Q: The target is a serine hydrolase family protein from Pasteurellaceae.

Target sequence: MRKQLYITHGYTANSQSHWFQWLKNQLIPHQIHTNIFDMPDSSKPNPQIWLAHHQTYINQCDENTVFIGHSLGCIATLRYLQRQKKKIKGLILVAGFDEPLDNLPELTSFTLQRIYYPELIANIPQRIVIGSSNDEVVAPKYTQKLAANLQASYLTVENAGHFLARQGFTEFPLLLKECLNIFNG

Starting binder: MTKTIKLVDLDGKLLETVTTPEEGIYKVFLFPGSEGSVEFDLYTVSTFSEAVKIVKEALEKYPDVNVVLLRLKGNKSEVLAAVNSKDVKIKGLQ

Modelled complex:
């Protein structure tokens, strides 16, 4: 099977947001096929609808597959993966959370069903969580706790905000490096 | 040609009207509710009428099922319904 990467954006974003297209373009020379989803109604997201979208458009979920989530896309990806019960190559979660956020209560519905981390850990040998020291959208404590629950390598980027284009993240070299390390490992 | 259904609450009060072409690629997802005895099921059909039949039967059969009905348009999906059997019934198909 081919080297396959999936990217799930977060709240109010789309496949053209931030660094997603940049990363896809950087991976072309490495023979990594990259799909960046356009999740339905990202301004009024629904966890069951996002799960259905993943089920519709993910056609490769195996030991050659890596998933990347950003923000809300992190928990959406975890919700999908725990239902698949399949071994994959790796997982990178950027600025994610798995519990209600005080400042974004409208996203709580994605966190109501508990993630069963032991099975995910057993199926995903390479797990990385990337957080920002000054994230004002998803406070760093939430992303740190997600990393602990997932027993993931936790990487902090100083003063990266929420990894948004308007905060300078139209490119993301650290993420590219980690993505290539996973596929080469 | 288009077809129309009404989503109503358990007392019969109108919640939403859904109109979409009869012909198309329709997917119906059944997800477990909080007391999940329902296995995950996926149906793909070529008409809205077939999709509605599946949705209606699921909402009637299972006391706590989440149902998502999508119409596919290439690499994008249109959400026609995202409901739970504890809250919603279907009334009519025209």
């Amino acid at each position: 099977m081919r080297k396959q990467l999936y990217i799930t954006h977060g709240y109010t974003a789309n496949s053209q947001s931030h660094w997603f297209q940049w990363l896809k373009n950087q991976l072309i020379p490495h023979q990594i096929h990259t799909n960046i989803f356009d999740m339905p109604d990202s301004s009024k997201p629904n966890p069951q609808i996002w799960l259905a979208h993943h089920q519709t458009y993910i056609n490769q979920c195996d030991e050659n597959t890596v998933f990347i989530g950003h923000s809300l896309g992190c928990i959406a990806t975890l919700r999908y993966l725990q239902r698949q019960k399949k071994k994959i190559k790796g997982l990178i979660l950027v600025a994610g959370f798995d519990e209600p956020l005080d400042n974004l209560p409208e996203l709580t519905s994605f966190t109501l069903q508990r993630i069963y981390y032991p099975e995910l850990i057993a199926n995903i040998p390479q797990r990385i969580v990337i957080g920002s020291s000054n994230d004002e959208v998803v406070a760093p404590k939430y992303t740190q706790k997600l990393a602990a629950n997932l027993q993931a390598s936790y990487l902090t980027v100083e003063n990266a905000g929420h990894f948004l284009a308007r905060q300078g993240f139209t490119e993301f070299p650290l993420l590219l490096k980690e993505c290539l390390n996973i596929f080469n490992g | 040609m288009t077809k129309t259904i009404k989503l109503v609450d358990l007392d019969g009060k109108l919640l939403e009207t859904v109109t979409t072409p009869e012909e198309g690629i329709y997917k119906v997802f059944l997800f477990p509710g909080s007391e999940g005895s329902v296995e995950f099921d996926l149906y793909t059909v070529s008409t809205f009428s077939e999709a509605v039949k599946i949705v209606k039967e699921a909402l009637e059969k299972y006391p706590d099922v989440n149902v998502v009905l999508l119409r596919l348009k290439g690499n994008k999906s249109e959400v026609l319904a995202a409901v739970n059997s504890k809250d919603v019934k279907i009334k009519g198909l025209q």

A: Every structure and binding effect here is computed, not measured.

Q: Are the binder swaps F29H, F31R and N66Y bad news for binding?

A: Yes, very bad news, as predicted. Phe29 lay against the target's Ala52 and Gln55, Phe31 against its Gln48, Leu51 and Ala52, and Asn66 against its Gln48. Now no reliable pose emerges. Polar side chains may suit this greasy helical patch poorly, but no swap can be blamed individually. The starting binder remains the current lead.

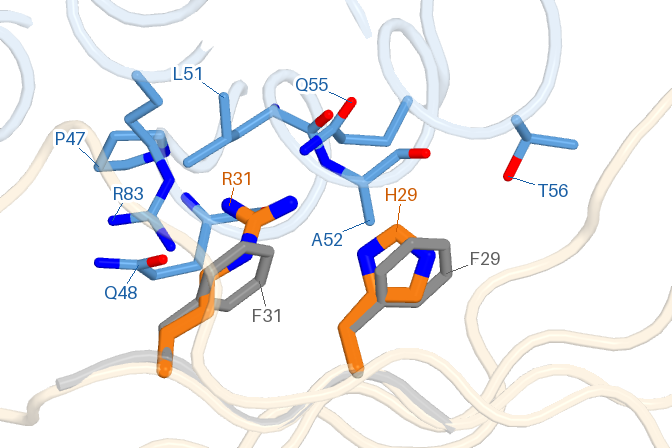
F31R and F29H laid onto the earlier pose near target Gln48, Leu51, Ala52 and Gln55, with old side chains gray, new ones orange and target residues blue. The close-ups each come from a single predicted structure, whose polar contacts are dashed; the text follows the consensus of the predictions, so the two can differ.

Q: Do E23K, N66D and L93E favour binding or disfavour it?

A: Neither, the predictions suggest. Loop positions 23 and 93 make no lasting target contact before or after. Asp66 adds a hydrogen bond to the target's Gln48, while binder Leu70 loses touch with target Ala52. The swaps are dropped.

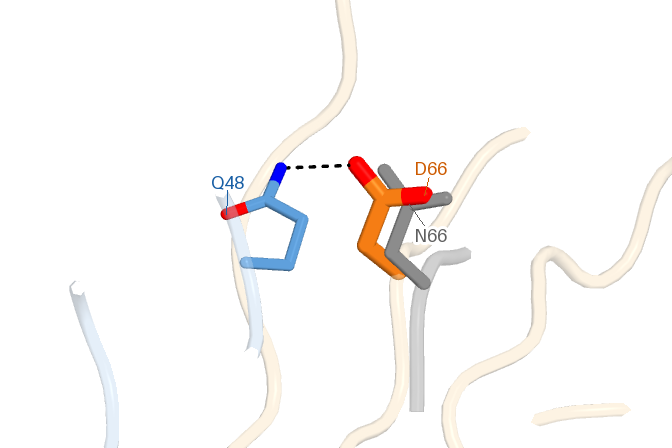
N66D beside target Gln48.

Q: How would you describe the impact of D64N, N75K and A82F?

A: Strongly positive in the predictions, making this the current lead. Position 64 stays off the interface, and 75 still only grazes the target. On strand 6, Ala82 touched target Ile49; the larger Phe82 also reaches Asn46. The binder's Ser34 and Glu35 gain contacts too. Extra buried surface may help, but the swaps share the credit.

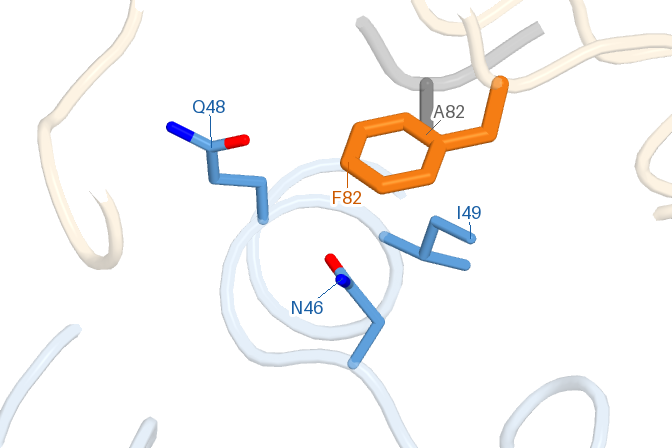
A82F with target Asn46, Gln48 and Ile49.

Q: Could S77W give the binder a tighter hold?

A: No, a far looser hold is predicted, and it is discarded. Ser77, on strand 6, hydrogen-bonded to the target's His53. With tryptophan, no dependable pose is found, probably because the bulky ring neither fits nor replaces that bond.

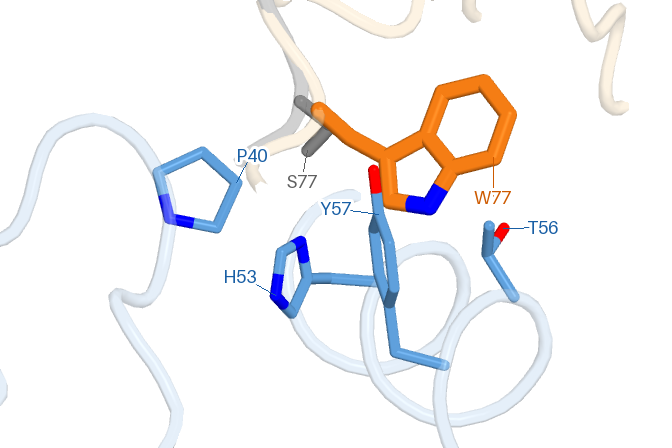
S77W laid onto the earlier pose near target Pro40, His53, Thr56 and Tyr57.

Q: How's binding affected by L42E?

A: Positively, by prediction, so this becomes the current lead. Leu42, on strand 4, had no stable target contact, whereas Glu42 hydrogen-bonds to the target's Gln55, whose amide suits a carboxylate partner. The nearby binder loop trades contacts, with Val38 gaining backbone hydrogen bonds to target Arg83 and Gln113. Both changes may contribute.

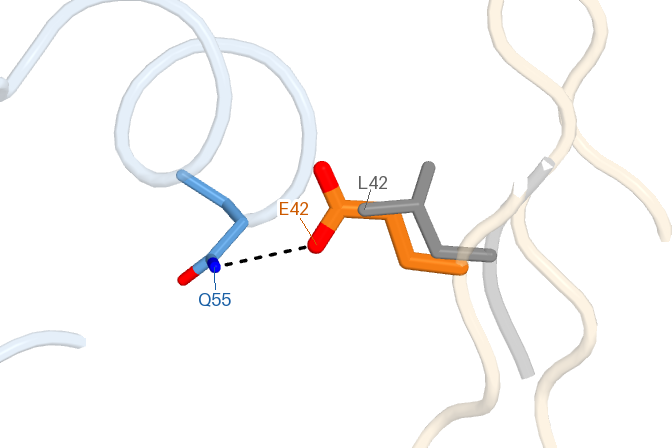
L42E beside target Gln55.

Q: Is G36Q bad news for binding?

A: No, it is predicted to be neither good nor bad. Gln36 keeps the glycine's backbone hydrogen bond to target Arg79 and adds packing against Leu112 and Gln113. Those additions bring no evident benefit, so glycine stays.

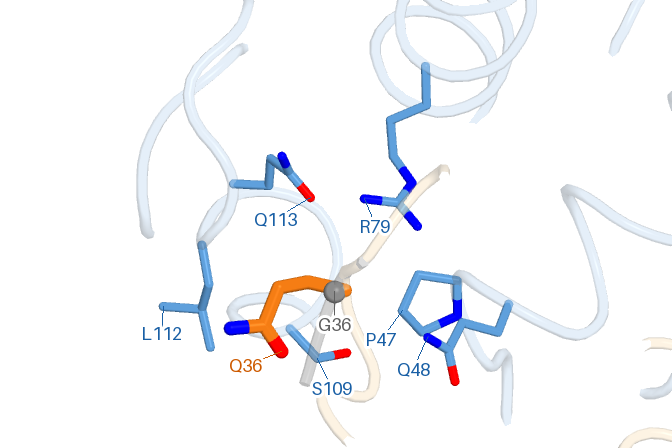
G36Q with target Arg79, Leu112 and Gln113.

Q: Does K27Y favour binding or disfavour it?

A: It heavily disfavours predicted binding and is rejected. Lys27, on strand 3, rested against the target's Thr56; with tyrosine, the binder finds no convincing pose. A slim, flexible chain may fit where a rigid ring cannot.

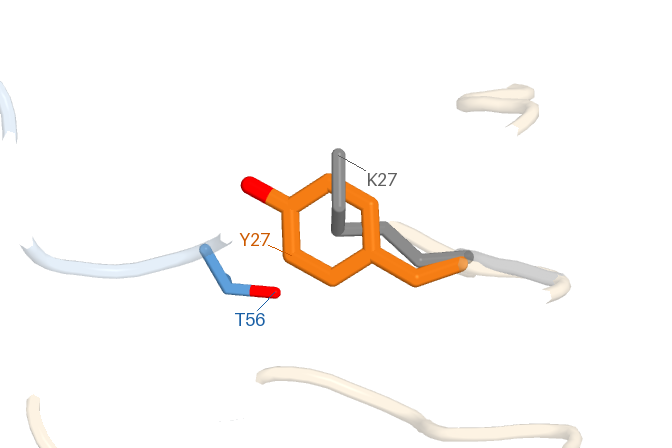
K27Y laid onto the earlier pose near target Thr56.

Q: What is the impact of F29L, L72M and V79I?

A: Sharply negative, as modelled, so none is kept. Leu29 retains the target's Ala52 but loses Gln55, and Met72 retains Thr56 but loses Tyr57. Ile79 touches target Pro40 and Ile49, as valine did. All remain hydrophobic, which suggests shape matters too, though the individual effects are unresolved.

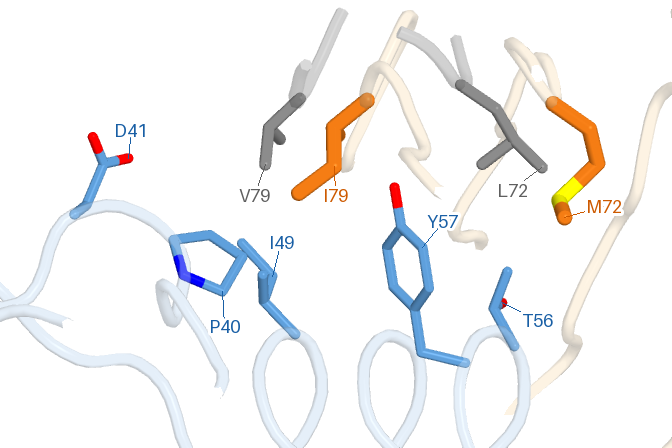
V79I and L72M with target Pro40, Ile49, Thr56 and Tyr57.

Q: Could F31H, S37L and K75M tighten the hold?

A: No, a looser hold is expected, and the current lead stands. Phe31 touched only the target's Gln48 in that lead; His31 adds Leu51, Ala52 and a hydrogen bond to Gln55. Met75 packs against target Tyr57 and removes a positive charge near its Lys24. However, Leu37 loses serine's glancing contacts, and binder Ser34 and Gly36 lose their backbone hydrogen bonds. Disturbing that loop may outweigh the gains.

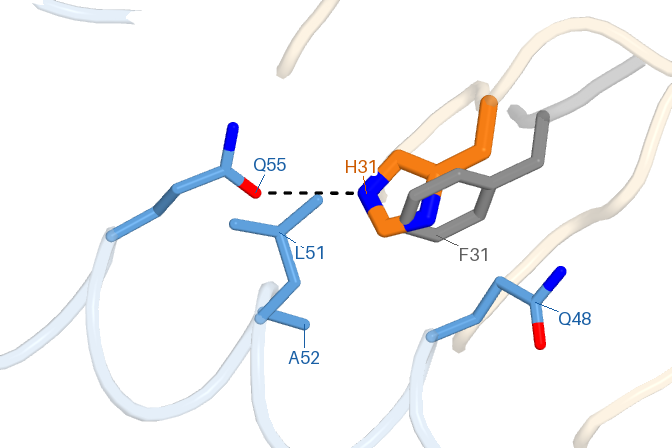
F31H with target Gln48, Leu51, Ala52 and Gln55.

Q: How's binding affected by L72I?

A: It isn't, really, in the predictions. On strand 5, Ile72 keeps leucine's contact with target Thr56 but not with Tyr57, so that second contact seems dispensable. Leucine stays.

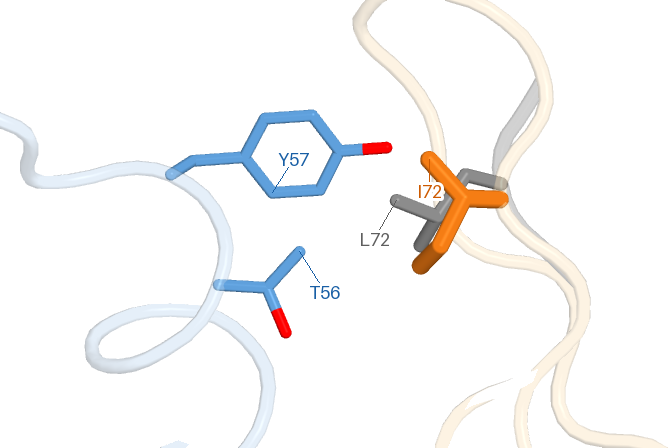
L72I with target Thr56 and Tyr57.

Q: Is F31W bad news for binding?

A: Yes, predicted binding weakens, so phenylalanine stays. Either ring, on strand 3, lies against the target's Gln48. Binder Glu39 gains a salt bridge to target Arg83, while binder Val79 loses target Pro40. The larger ring may shift the fit, but the contacts don't clearly explain the decline.

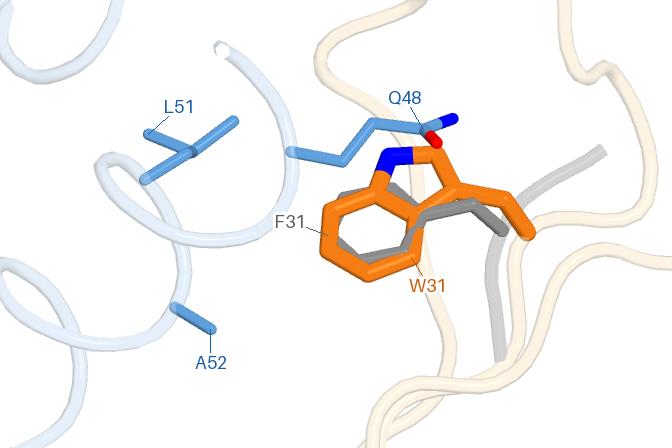
F31W with target Gln48, Leu51 and Ala52.

Q: Does V38A favour binding or disfavour it?

A: Neither, going by the predictions. Ala38 gives up valine's packing against target Leu51, Arg79 and Gln113 and the backbone bond to Arg83, keeping the one to Gln113. Neighbouring loop residues gain contacts, perhaps compensating. The swap is not adopted.

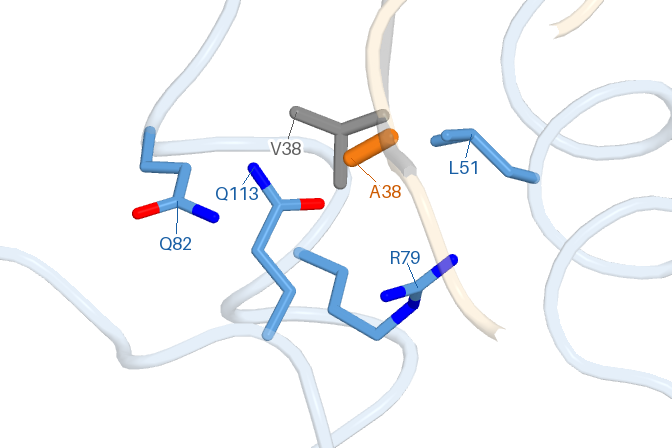
V38A with target Leu51, Arg79 and Gln113.

Q: How would you describe the impact of F82K?

A: Negligible, as computed, and phenylalanine stays. Lys82 still touches the target's Ile49, exchanging Asn46 for Gln48. Its long hydrocarbon stem can plausibly stand in for the ring.

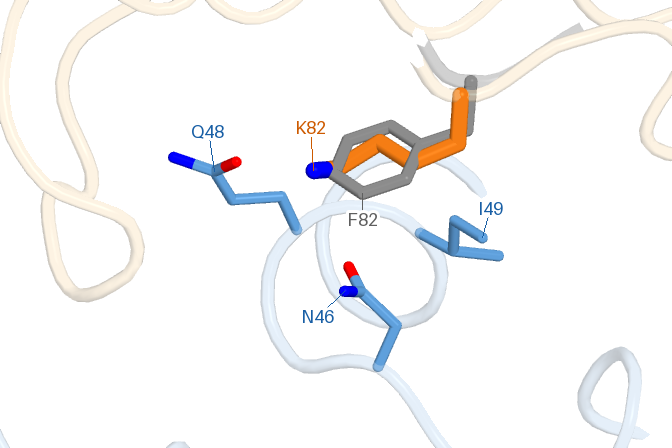
F82K with target Asn46, Gln48 and Ile49.

Q: Could E39F, L72D and K75Q give a tighter hold?

A: No, the modelled hold is looser, so they are set aside. Glu39 only brushed the target's Arg83; Phe39 packs against Leu51, Gln55 and Arg83. Asp72 keeps leucine's partners and hydrogen-bonds to target Tyr57, while Gln75 removes the like charge near target Lys24. Yet binder Val38 and Phe40 lose contacts. Loop rearrangement or the cost of burying aspartate could be responsible.

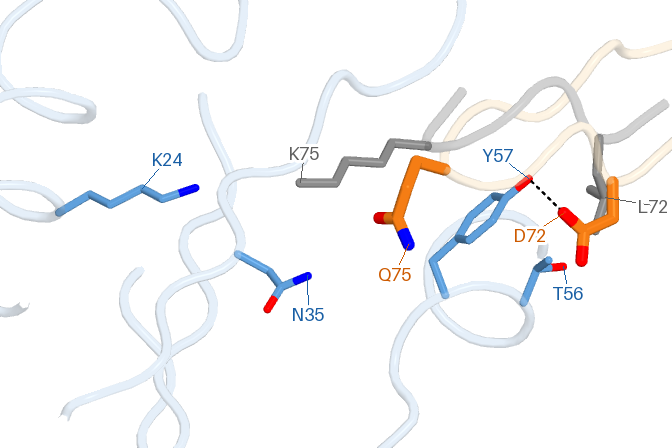
L72D and K75Q with target Lys24, Asn35, Thr56 and Tyr57.

Q: How's binding affected by N66F?

A: Hardly at all, by prediction, so asparagine stays. On strand 5, Phe66 replaces a hydrogen bond to the target's Gln48 with packing against it, and either seems to serve.

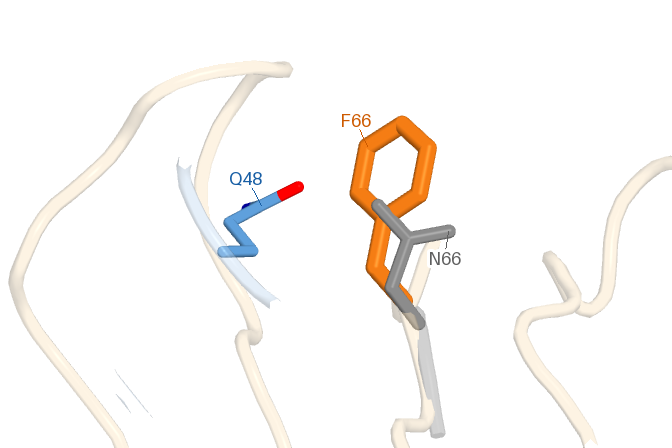
N66F beside target Gln48.

Q: Which design is best overall?

A: The one carrying L42E, D64N, N75K and A82F, predicted to bind far better than the start.

Final binder: MTKTIKLVDLDGKLLETVTTPEEGIYKVFLFPGSEGSVEFDEYTVSTFSEAVKIVKEALEKYPNVNVVLLRLKGKKSEVLAFVNSKDVKIKGLQ

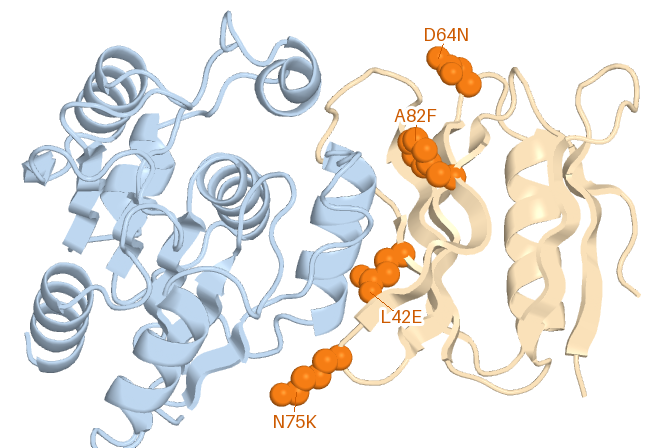
The final complex, with the target pale blue, the binder pale orange and the changed side chains as orange spheres.

Q: What does this target want from a binder?

A: The predictions favour a largely hydrophobic sheet against the target helix running from Gln48 to Tyr57. On the binder, that means Phe29, Phe31, Val68, Leu70, Val79 and leucine or isoleucine at 72, with Phe40 in the adjoining loop. Position 82 covers target Ile49 with either phenylalanine or lysine.

Around this core, they favour Lys27 against target Thr56, Glu42 bonding to target Gln55 and a small Ser77 bonding to target His53. The binder loop from 34 to 40 supplies backbone hydrogen bonds, and positions 36, 38 and 66 tolerate some change.

They disfavour tyrosine at 27 and tryptophan at 31 or 77. Combined swaps involving Phe29 also fare badly, and extra contacts alone do not guarantee better predicted binding.